# A nanobody against a DUF192 domain-containing protein from Candidatus Jorgensenbacteria

Target sequence: MRVARAFNKTKNTLVSQNVLLLETIKEKTKGMLAFREPRAVYFETRWGIYTFGMKFAIDIAVLNNGGEIIAIRKNMKPRRLFFWNPKFKKVLELPAGSAIELGNEICISP

Starting nanobody, numbered sequentially along the chain: QVQLQESGGGLVEAGGSLRLSCLGSGLTLSDYNVGWFRQAPGKEREFVASIKAGSGSTNYADSVKGRFTISRDNAKNTVYLQMSSLKPEDTAVYYCAGLVGYAIHVWGQGTQVTVSS

Computed backbone of the complex, before any changes:
């Protein structure tokens, strides 16, 4: 699995040094399910997030093609669902308490 | 083309039973965690039950524990939701979904369940 850096251009802050880039079904399965603790991951889906079976809270940001956060769920507890406008598919999942807000522009670079 | 097709919905009296089916085409459901979700008019879609790939371990929403059973028949590429002791508050469109990690990979089209008092 490849890694990237996530930077909040709006706040001029580093969000994560180690974002796992998950592309294949196998990568998504391993990258999301293997964690004992929250970890930054990036993947694409239009269809939502479900956190049943998760053991910790997370922050979720959905980005447009310019990297702007168009939908956000902060401190998403286990056993929740999150949906957004399905025209958007870029999802950044982060440990709870990450420095992101709706409308922030996020740069994800290798 | 990956698709999920629900069937088995309908009108049933309170206390009755229904069995929903989720048939996969273009994908092998045994490779996926599969979930059932439901949505009543004007309400958010909510989790009902899931079954893991491999182990087959199950999870249920508290509101349906003891009344609903999710199961899988890999030979038929089908996941079932057996619903018993149905209540009017179970009235909803029921969707199955193929799940990859915590991401929803694909939704079915939905099947209506209506429980009359």
């Amino acid at each position: 699995m490849r890694v990237a850096r996530a930077f909040n251009k709006t706040k001029n802050t580093l969000v994560s040094q180690n974002v796992l880039l998950l592309e294949t079904i196998k990568e998504k399965t391993k990258g999301m399910l293997a964690f004992r603790e929250p970890r930054a991951v990036y993947f694409e889906t239009r269809w939502g997030i479900y956190t049943f079976g998760m053991k910790f809270a997370i922050d979720i940001a959905v980005l447009n093609n310019g990297g702007e956060i168009i939908a956000i769920r902060k401190n998403m507890k286990p056993r929740r669902l999150f949906f957004w406008n399905p025209k958007f598919k870029k999802v950044l999942e982060l440990p709870a308490g990450s420095a992101i807000e709706l409308g922030n522009e996020i740069c994800i670079s290798p | 083309q990956v698709q999920l097709q629900e069937s088995g919905g309908g009108l049933v009296e309170a206390g009755g039973s229904l069995r929903l089916s989720c048939l996969g085409s273009g994908l092998t459901l045994s490779d996926y965690n599969v979930g059932w979700f439901r949505q009543a008019p004007g309400k958010e879609r909510e989790f009902v039950a899931s079954i893991k790939a491999g182990s087959g371990s199950t999870n249920y929403a508290d509101s349906v524990k003891g009344r609903f059973t999710i199961s899988r028949d890999n030979a038929k590429n089908t996941v079932y939701l057996q619903m018993s002791s149905l209540k009017p508050e179970d009235t909803a469109v029921y969707y199955c979904a193929g799940l990859v990690g915590y991401a929803i990979h694909v939704w079915g089209q939905g099947t209506q369940v209506t429980v009359s008092s």

All structures and effects on binding described here were predicted by computation, not measured.

## CDR3 and target residues 45 to 50

The first variant changed glycine 101 to glutamine and isoleucine 104 to valine in the binder's CDR3. It ranked lower than the starting design, which remained the current lead. Gln101 gave up glycine's backbone hydrogen bond to target Tyr50 and bonded instead to the backbone of target Lys28, Gly31 and Met32. Val104 kept isoleucine's backbone bonds to target Thr45 and Gly48 and its contact with Trp47, so the glutamine seemed the likelier cause.

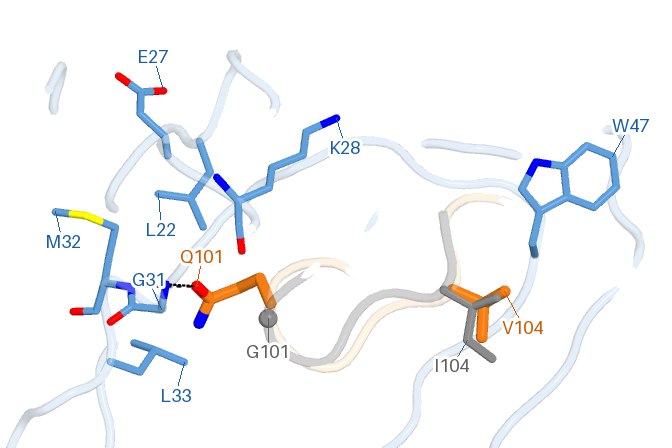
Glycine 101 to glutamine and isoleucine 104 to valine near target Lys28, Met32 and Trp47, with old side chains gray, new ones orange and target residues blue. Each close-up shows one of several predicted models, with close polar atoms joined by dashes; the description keeps to bonds found in a majority of the models.

With leucine 99 to serine and glycine 101 to aspartate, both in CDR3, predicted binding was reduced. Ser99 still met target Tyr50, as leucine had. Asp101 touched target Met32, but lacked the bond to Tyr50 and brought a negative charge near target Glu93, probably an unfavorable pairing.

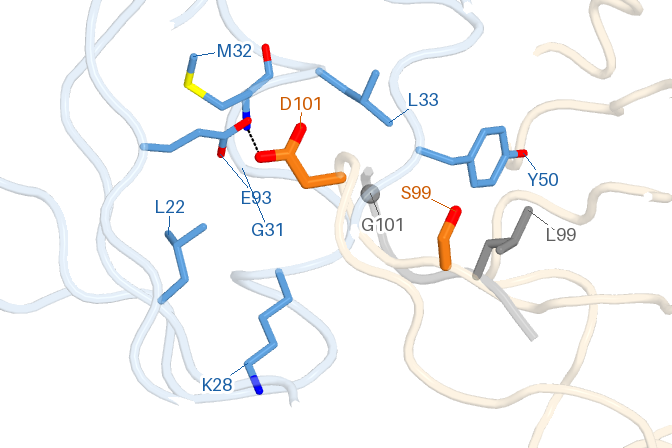
Leucine 99 to serine and glycine 101 to aspartate, with target Met32, Tyr50 and Glu93.

Glycine 101 to aspartate, isoleucine 104 to serine and histidine 105 to leucine made the modelled interface deteriorate sharply. No reliable placement emerged, so new contacts could not be read. His105 had only grazed target Trp47, whereas Ile104 had lain against it, a hydrophobic contact that a small polar serine would struggle to replace.

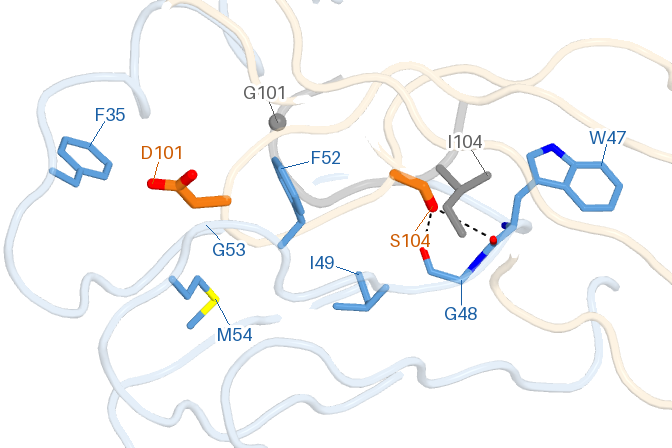
Isoleucine 104 to serine and glycine 101 to aspartate, with target Trp47, Gly48 and Ile49.

The pairing of isoleucine 104 to tryptophan with histidine 105 to isoleucine was expected to hurt badly. The binder's position became uncertain. Tryptophan preserved hydrophobic character, but may have been too bulky to let the backbone at 104 reach target Thr45 and Gly48.

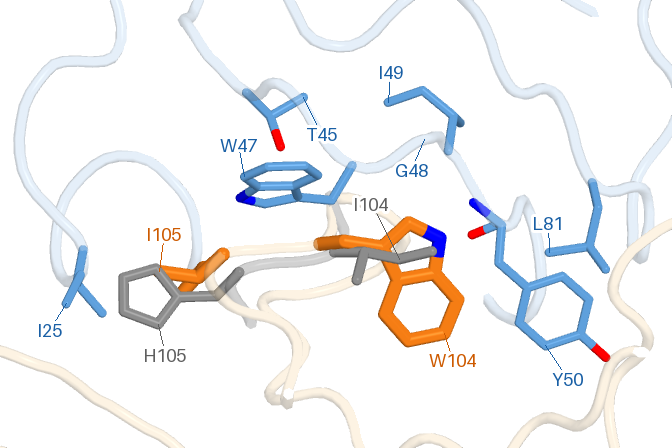
Isoleucine 104 to tryptophan and histidine 105 to isoleucine, with target Thr45, Trp47 and Gly48.

Next came leucine 99 to methionine, valine 100 to phenylalanine and isoleucine 104 to tryptophan, a variant that ranked far lower. In the current lead these CDR3 positions touched target Tyr50, Ile25 with Lys28, and Trp47, respectively. Larger side chains may have crowded the loop, but without a dependable model no single edit could be blamed.

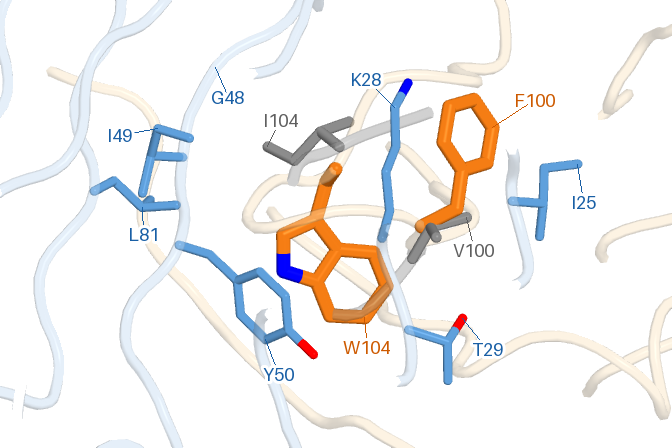
Isoleucine 104 to tryptophan and valine 100 to phenylalanine, overlaid on the earlier pose near target Ile25, Lys28 and Gly48.

Asparagine 33 to serine in CDR1, combined with glycine 101 to tyrosine and isoleucine 104 to serine, greatly reduced predicted binding. The complex could not be modelled with confidence. Binder Asn33 had only brushed target Tyr50, so the disruption more plausibly came from the CDR3 positions that had hydrogen-bonded to the target.

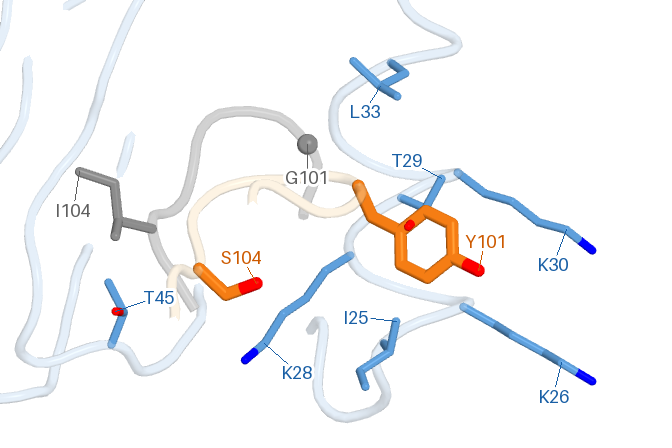
Isoleucine 104 to serine and glycine 101 to tyrosine, superimposed on the earlier pose with target Lys28, Leu33 and Thr45.

After isoleucine 104 to glutamate and histidine 105 to aspartate, the modelled interface deteriorated severely and had no trustworthy arrangement. Both positions had faced target Trp47. Carboxylates are costly to remove from water, and that aromatic surface probably offered little in return.

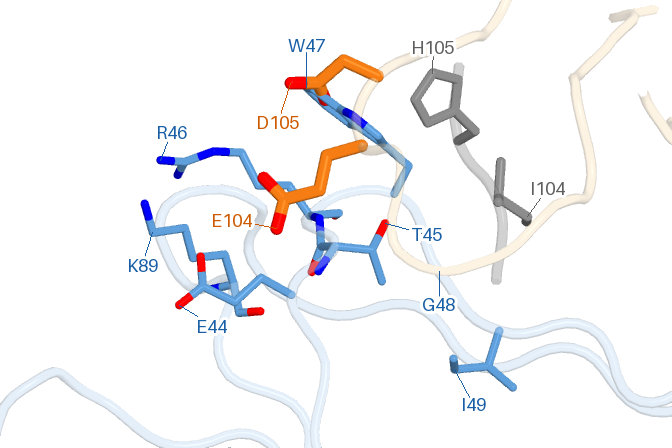
Isoleucine 104 to glutamate and histidine 105 to aspartate, placed on the earlier pose near target Glu44, Trp47 and Gly48.

## CDR3 between target Met32 and Trp47

Valine 100 to phenylalanine together with tyrosine 102 to glutamine was expected to hurt. Phe100 retained valine's contacts with target Ile25 and Lys28 and added Thr29. Gln102 kept tyrosine's backbone pairing with target Tyr50 and gained hydrogen bonds to Glu93 and the Met32 backbone, but left Leu33 and Met54. The new polar bonds may not have repaid the loss of a ring among those hydrophobic residues.

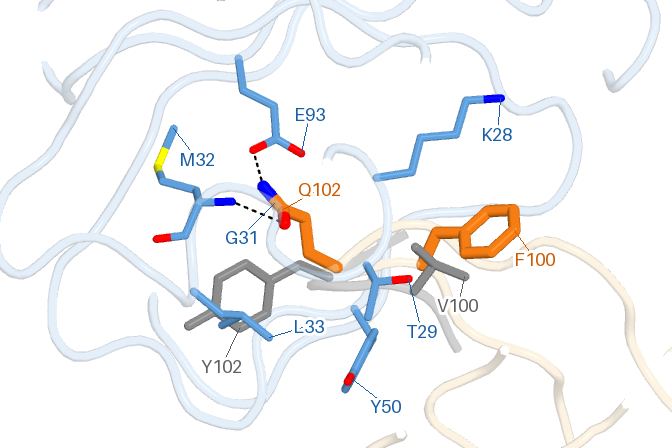
Tyrosine 102 to glutamine and valine 100 to phenylalanine, with target Lys28, Met32, Tyr50 and Glu93.

A variant carrying asparagine 59 to glutamine in CDR2 and isoleucine 104 to glutamate ranked much lower. It found no convincing orientation. The edit at 59 was conservative, at a position only lightly touching target Phe52 and Gly53, which made a charge beside target Trp47 the stronger suspect.

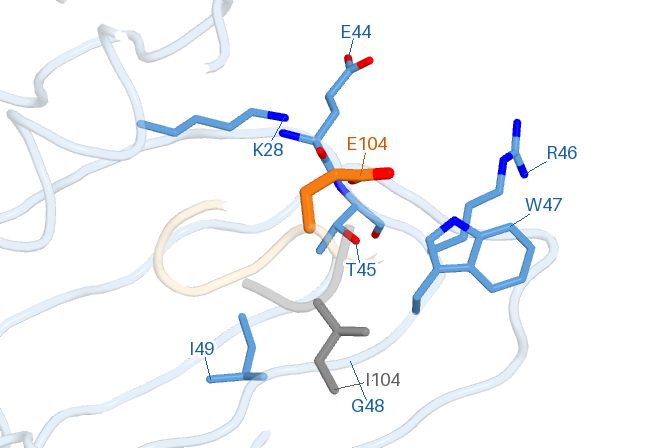
Isoleucine 104 to glutamate, overlaid on the earlier pose with target Thr45, Trp47 and Gly48.

Leucine 99 to glycine and tyrosine 102 to leucine reduced predicted binding drastically, leaving the docking unresolved. Glycine removed the side chain that had rested on target Tyr50. Leucine, though hydrophobic, may have lacked the ring's reach across target Met32, Leu33 and Met54.

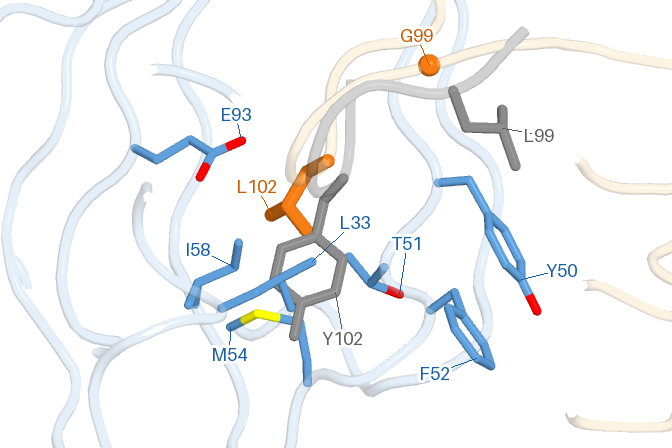
Tyrosine 102 to leucine and leucine 99 to glycine, with target Leu33, Tyr50 and Met54.

For leucine 99 to lysine with glycine 101 to aspartate, the modelled interface deteriorated greatly. No credible complex was obtained. Both positions had engaged target Tyr50, and charges may have been hard to accommodate there.

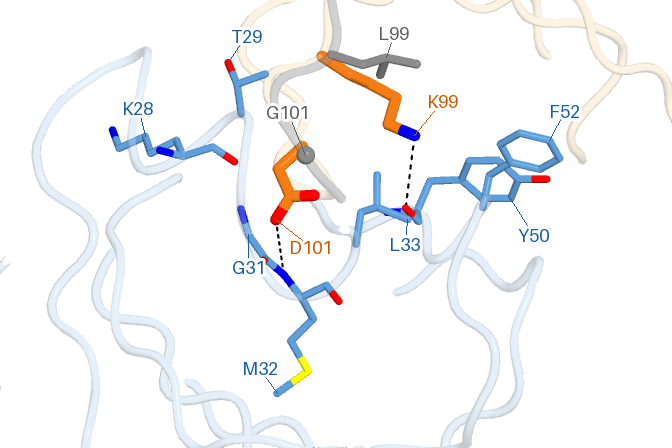
Glycine 101 to aspartate and leucine 99 to lysine, with target Lys28, Met32 and Tyr50.

The CDR3 edits alanine 103 to lysine and histidine 105 to methionine were expected to hurt substantially. The binder's placement was again unreliable. Ala103 had nestled against target Met32, Phe43 and Thr45, a site that probably could not take a long, charged side chain. None of the edits up to this point was carried forward.

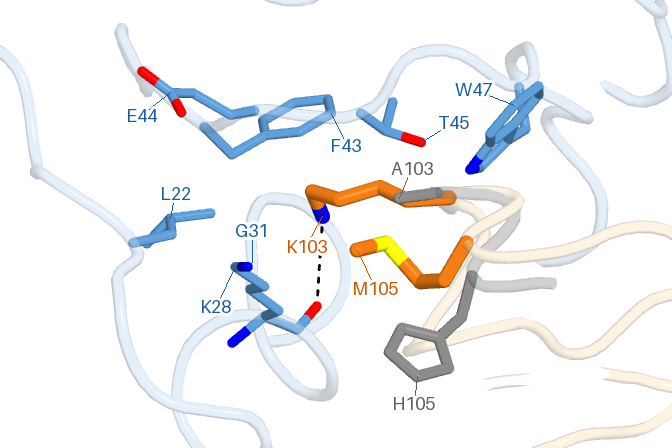
Alanine 103 to lysine and histidine 105 to methionine, with target Phe43, Thr45 and Trp47.

## CDR2 and target Phe52

With serine 50 to arginine and asparagine 59 to methionine, both in CDR2, predicted binding was improved, and this variant became the current lead. Met59 turned asparagine's faint contact with target Phe52 and Gly53 into real packing, as suits a flexible nonpolar chain beside a ring. Binder Arg50 just reached target Tyr50 and Phe52, where serine had made no lasting contact. Binder Tyr102 also gained contacts with target Tyr50 and Thr51 and a hydrogen bond to the Gly53 backbone. The two edits' contributions could not be separated.

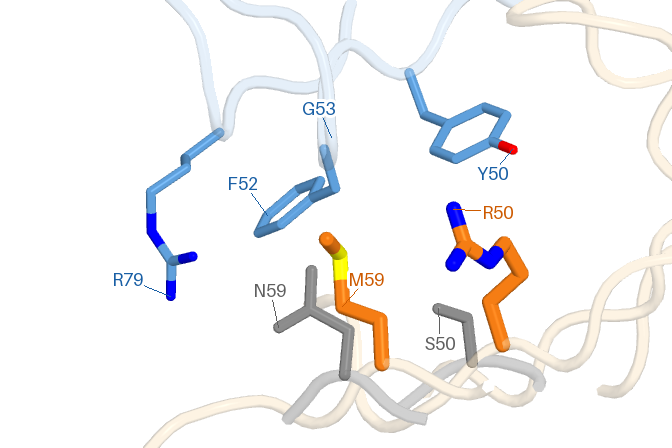
Asparagine 59 to methionine and serine 50 to arginine, with target Tyr50, Phe52 and Gly53.

## CDR1, CDR3 and the target's helical residues

Tyrosine 32 to leucine in CDR1, glycine 101 to leucine and isoleucine 104 to alanine gave a variant that ranked far below the current lead. It could not be positioned reliably. Binder Tyr32 had leaned on target Ile25, but added bulk at 101 and a shortened side chain at 104 were likelier causes, given the earlier variants.

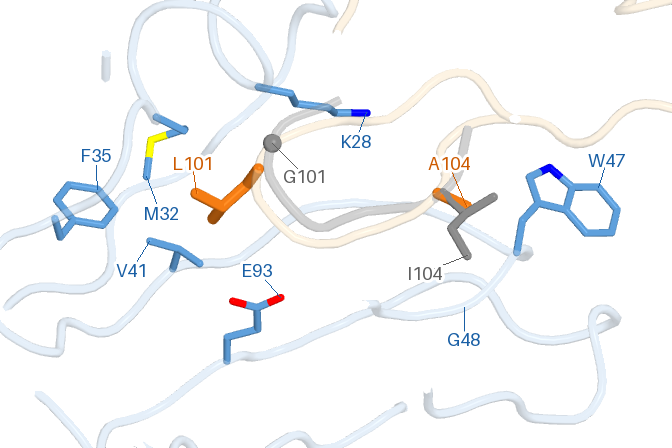
Glycine 101 to leucine and isoleucine 104 to alanine, with target Met32, Trp47 and Gly48.

The modelled interface deteriorated with leucine 99 to valine and glycine 101 to alanine, and neither edit was kept. The shorter Val99 lost steady contact with target Tyr50. Ala101 touched target Met32 and Leu33 but lacked glycine's bond to Tyr50, while binder Tyr102 lost its bonds to the backbone of target Gly53 and Met54. Even these modest edits apparently shifted the loop.

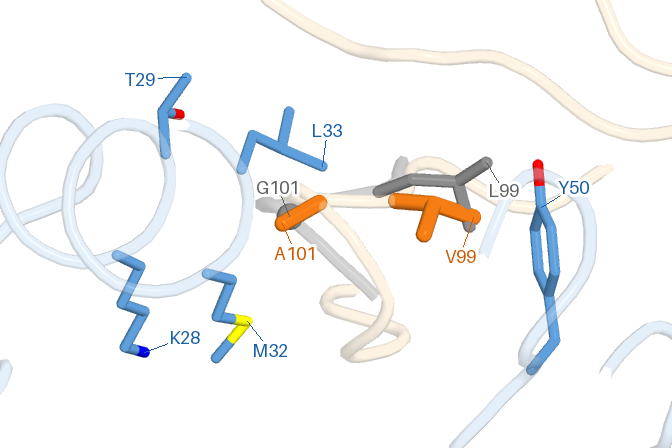
Glycine 101 to alanine and leucine 99 to valine, with target Met32, Leu33 and Tyr50.

Asparagine 33 to tyrosine and tyrosine 102 to tryptophan were together expected to help, and both entered the current lead. Binder Tyr33 settled against target Leu33, which asparagine had only skimmed. Trp102 preserved tyrosine's packing and its backbone pairing with target Tyr50, and hydrogen-bonded to the backbone of target Met32 instead of Gly53 and Met54. Binder Arg50 gained a bond to target Tyr50. The larger side chains plausibly covered the hydrophobic patch better.

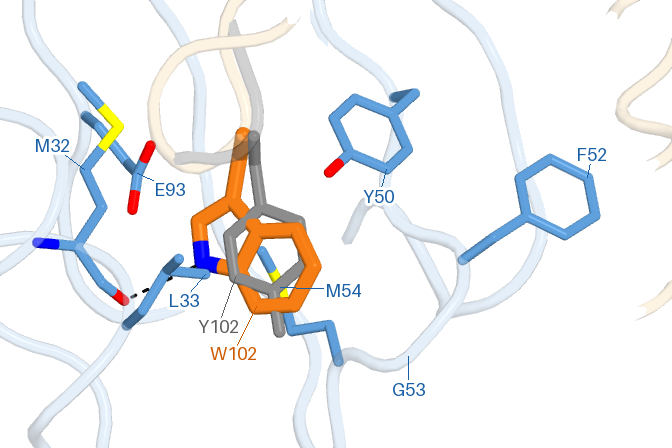
Tyrosine 102 to tryptophan, with target Met32, Leu33, Tyr50 and Met54.

Tryptophan 102 to histidine with histidine 105 to serine left predicted binding about unchanged, so the current lead stayed. The smaller ring lost target Leu33, Thr51 and Gly53, but kept Met32, Met54 and the Tyr50 backbone pairing. A new hydrogen bond to target Glu93 may have compensated. Ser105 bonded to target Trp47 through its backbone, just as histidine did in the current lead.

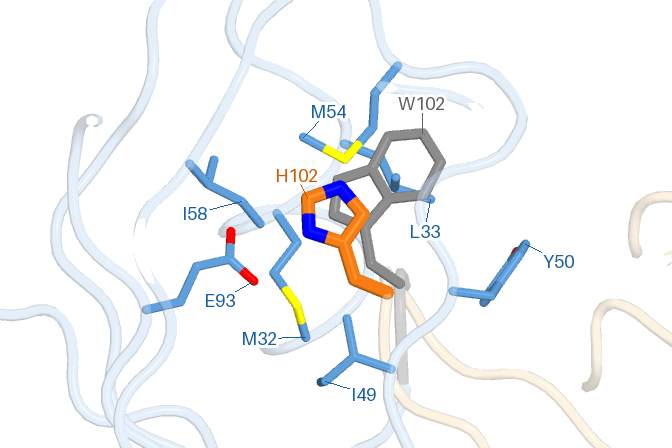
Tryptophan 102 to histidine, with target Met32, Met54 and Glu93.

A variant combining tyrosine 32 to valine, histidine 105 to leucine and valine 106 to tryptophan ranked higher and became the current lead. Val32 largely withdrew from target Ile25, while Trp106 in CDR3 reached that residue, where valine had merely brushed target Trp47. Leu105 retained the backbone bond to Trp47. Binder Ile104 gained contact with target Tyr50, and Arg50 lost it. Tryptophan's broad nonpolar face may have suited Ile25, although no variant isolated that edit.

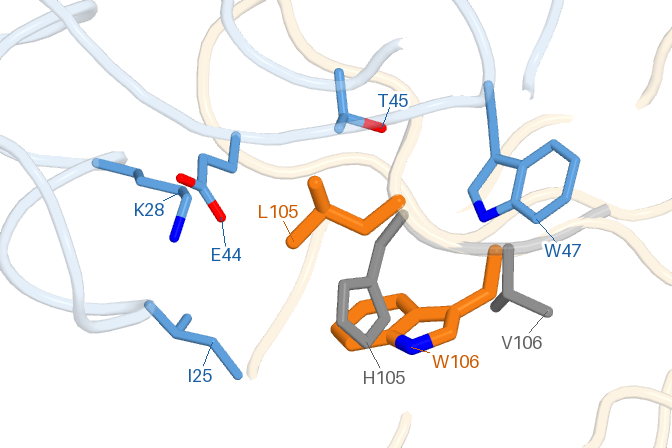
Histidine 105 to leucine and valine 106 to tryptophan, with target Ile25, Lys28 and Trp47.

## The whole interface

That last variant was the best overall and ranked far above the start, with a confidently predicted interface. It carried Val32, Tyr33, Arg50, Met59, Trp102, Leu105 and Trp106.

Final sequence: QVQLQESGGGLVEAGGSLRLSCLGSGLTLSDVYVGWFRQAPGKEREFVARIKAGSGSTMYADSVKGRFTISRDNAKNTVYLQMSSLKPEDTAVYYCAGLVGWAILWWGQGTQVTVSS

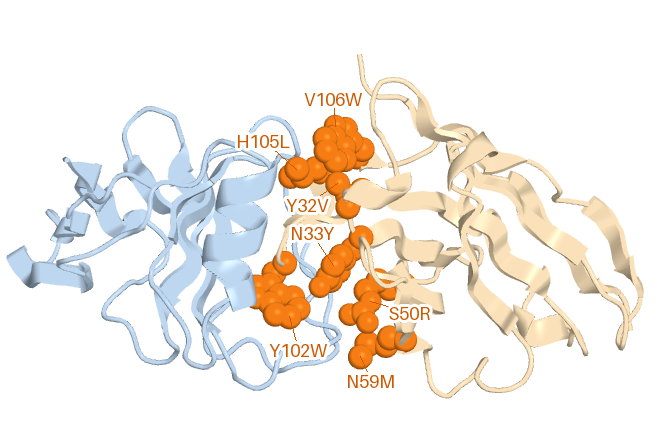
The final complex, with the target pale blue, the binder pale orange and side chains that differ from the start as orange spheres.

The predictions favored a CDR3 whose backbone hydrogen-bonded along the target loop: Gly101 and Trp102 to Tyr50, Ile104 to Thr45 and Gly48, and Leu105 to Trp47. They favored retaining leucine at 99 against target Tyr50, valine at 100 against Ile25 and Lys28, glycine at 101, a small alanine at 103 against Phe43, and a medium, branched hydrophobic residue at 104. Position 102 did best with an aromatic ring reaching target Met32 and Met54, while 105 accepted histidine, serine or leucine.

Around this core, the better-ranked designs placed large, mostly nonpolar side chains at binder 33, 59 and 106, against target Leu33, Phe52 and Ile25. In the framework, Phe37, Phe47 and Trp107 met target Leu81, Phe52 and Phe83, respectively, and Asp62 formed a salt bridge with target Arg79.

Since edits always came in combination, single-position preferences remained inferences. The predictions argued against any side chain at 101, charges at 99, 103 or 104, a much smaller or larger residue at 104, and removing the ring at 102.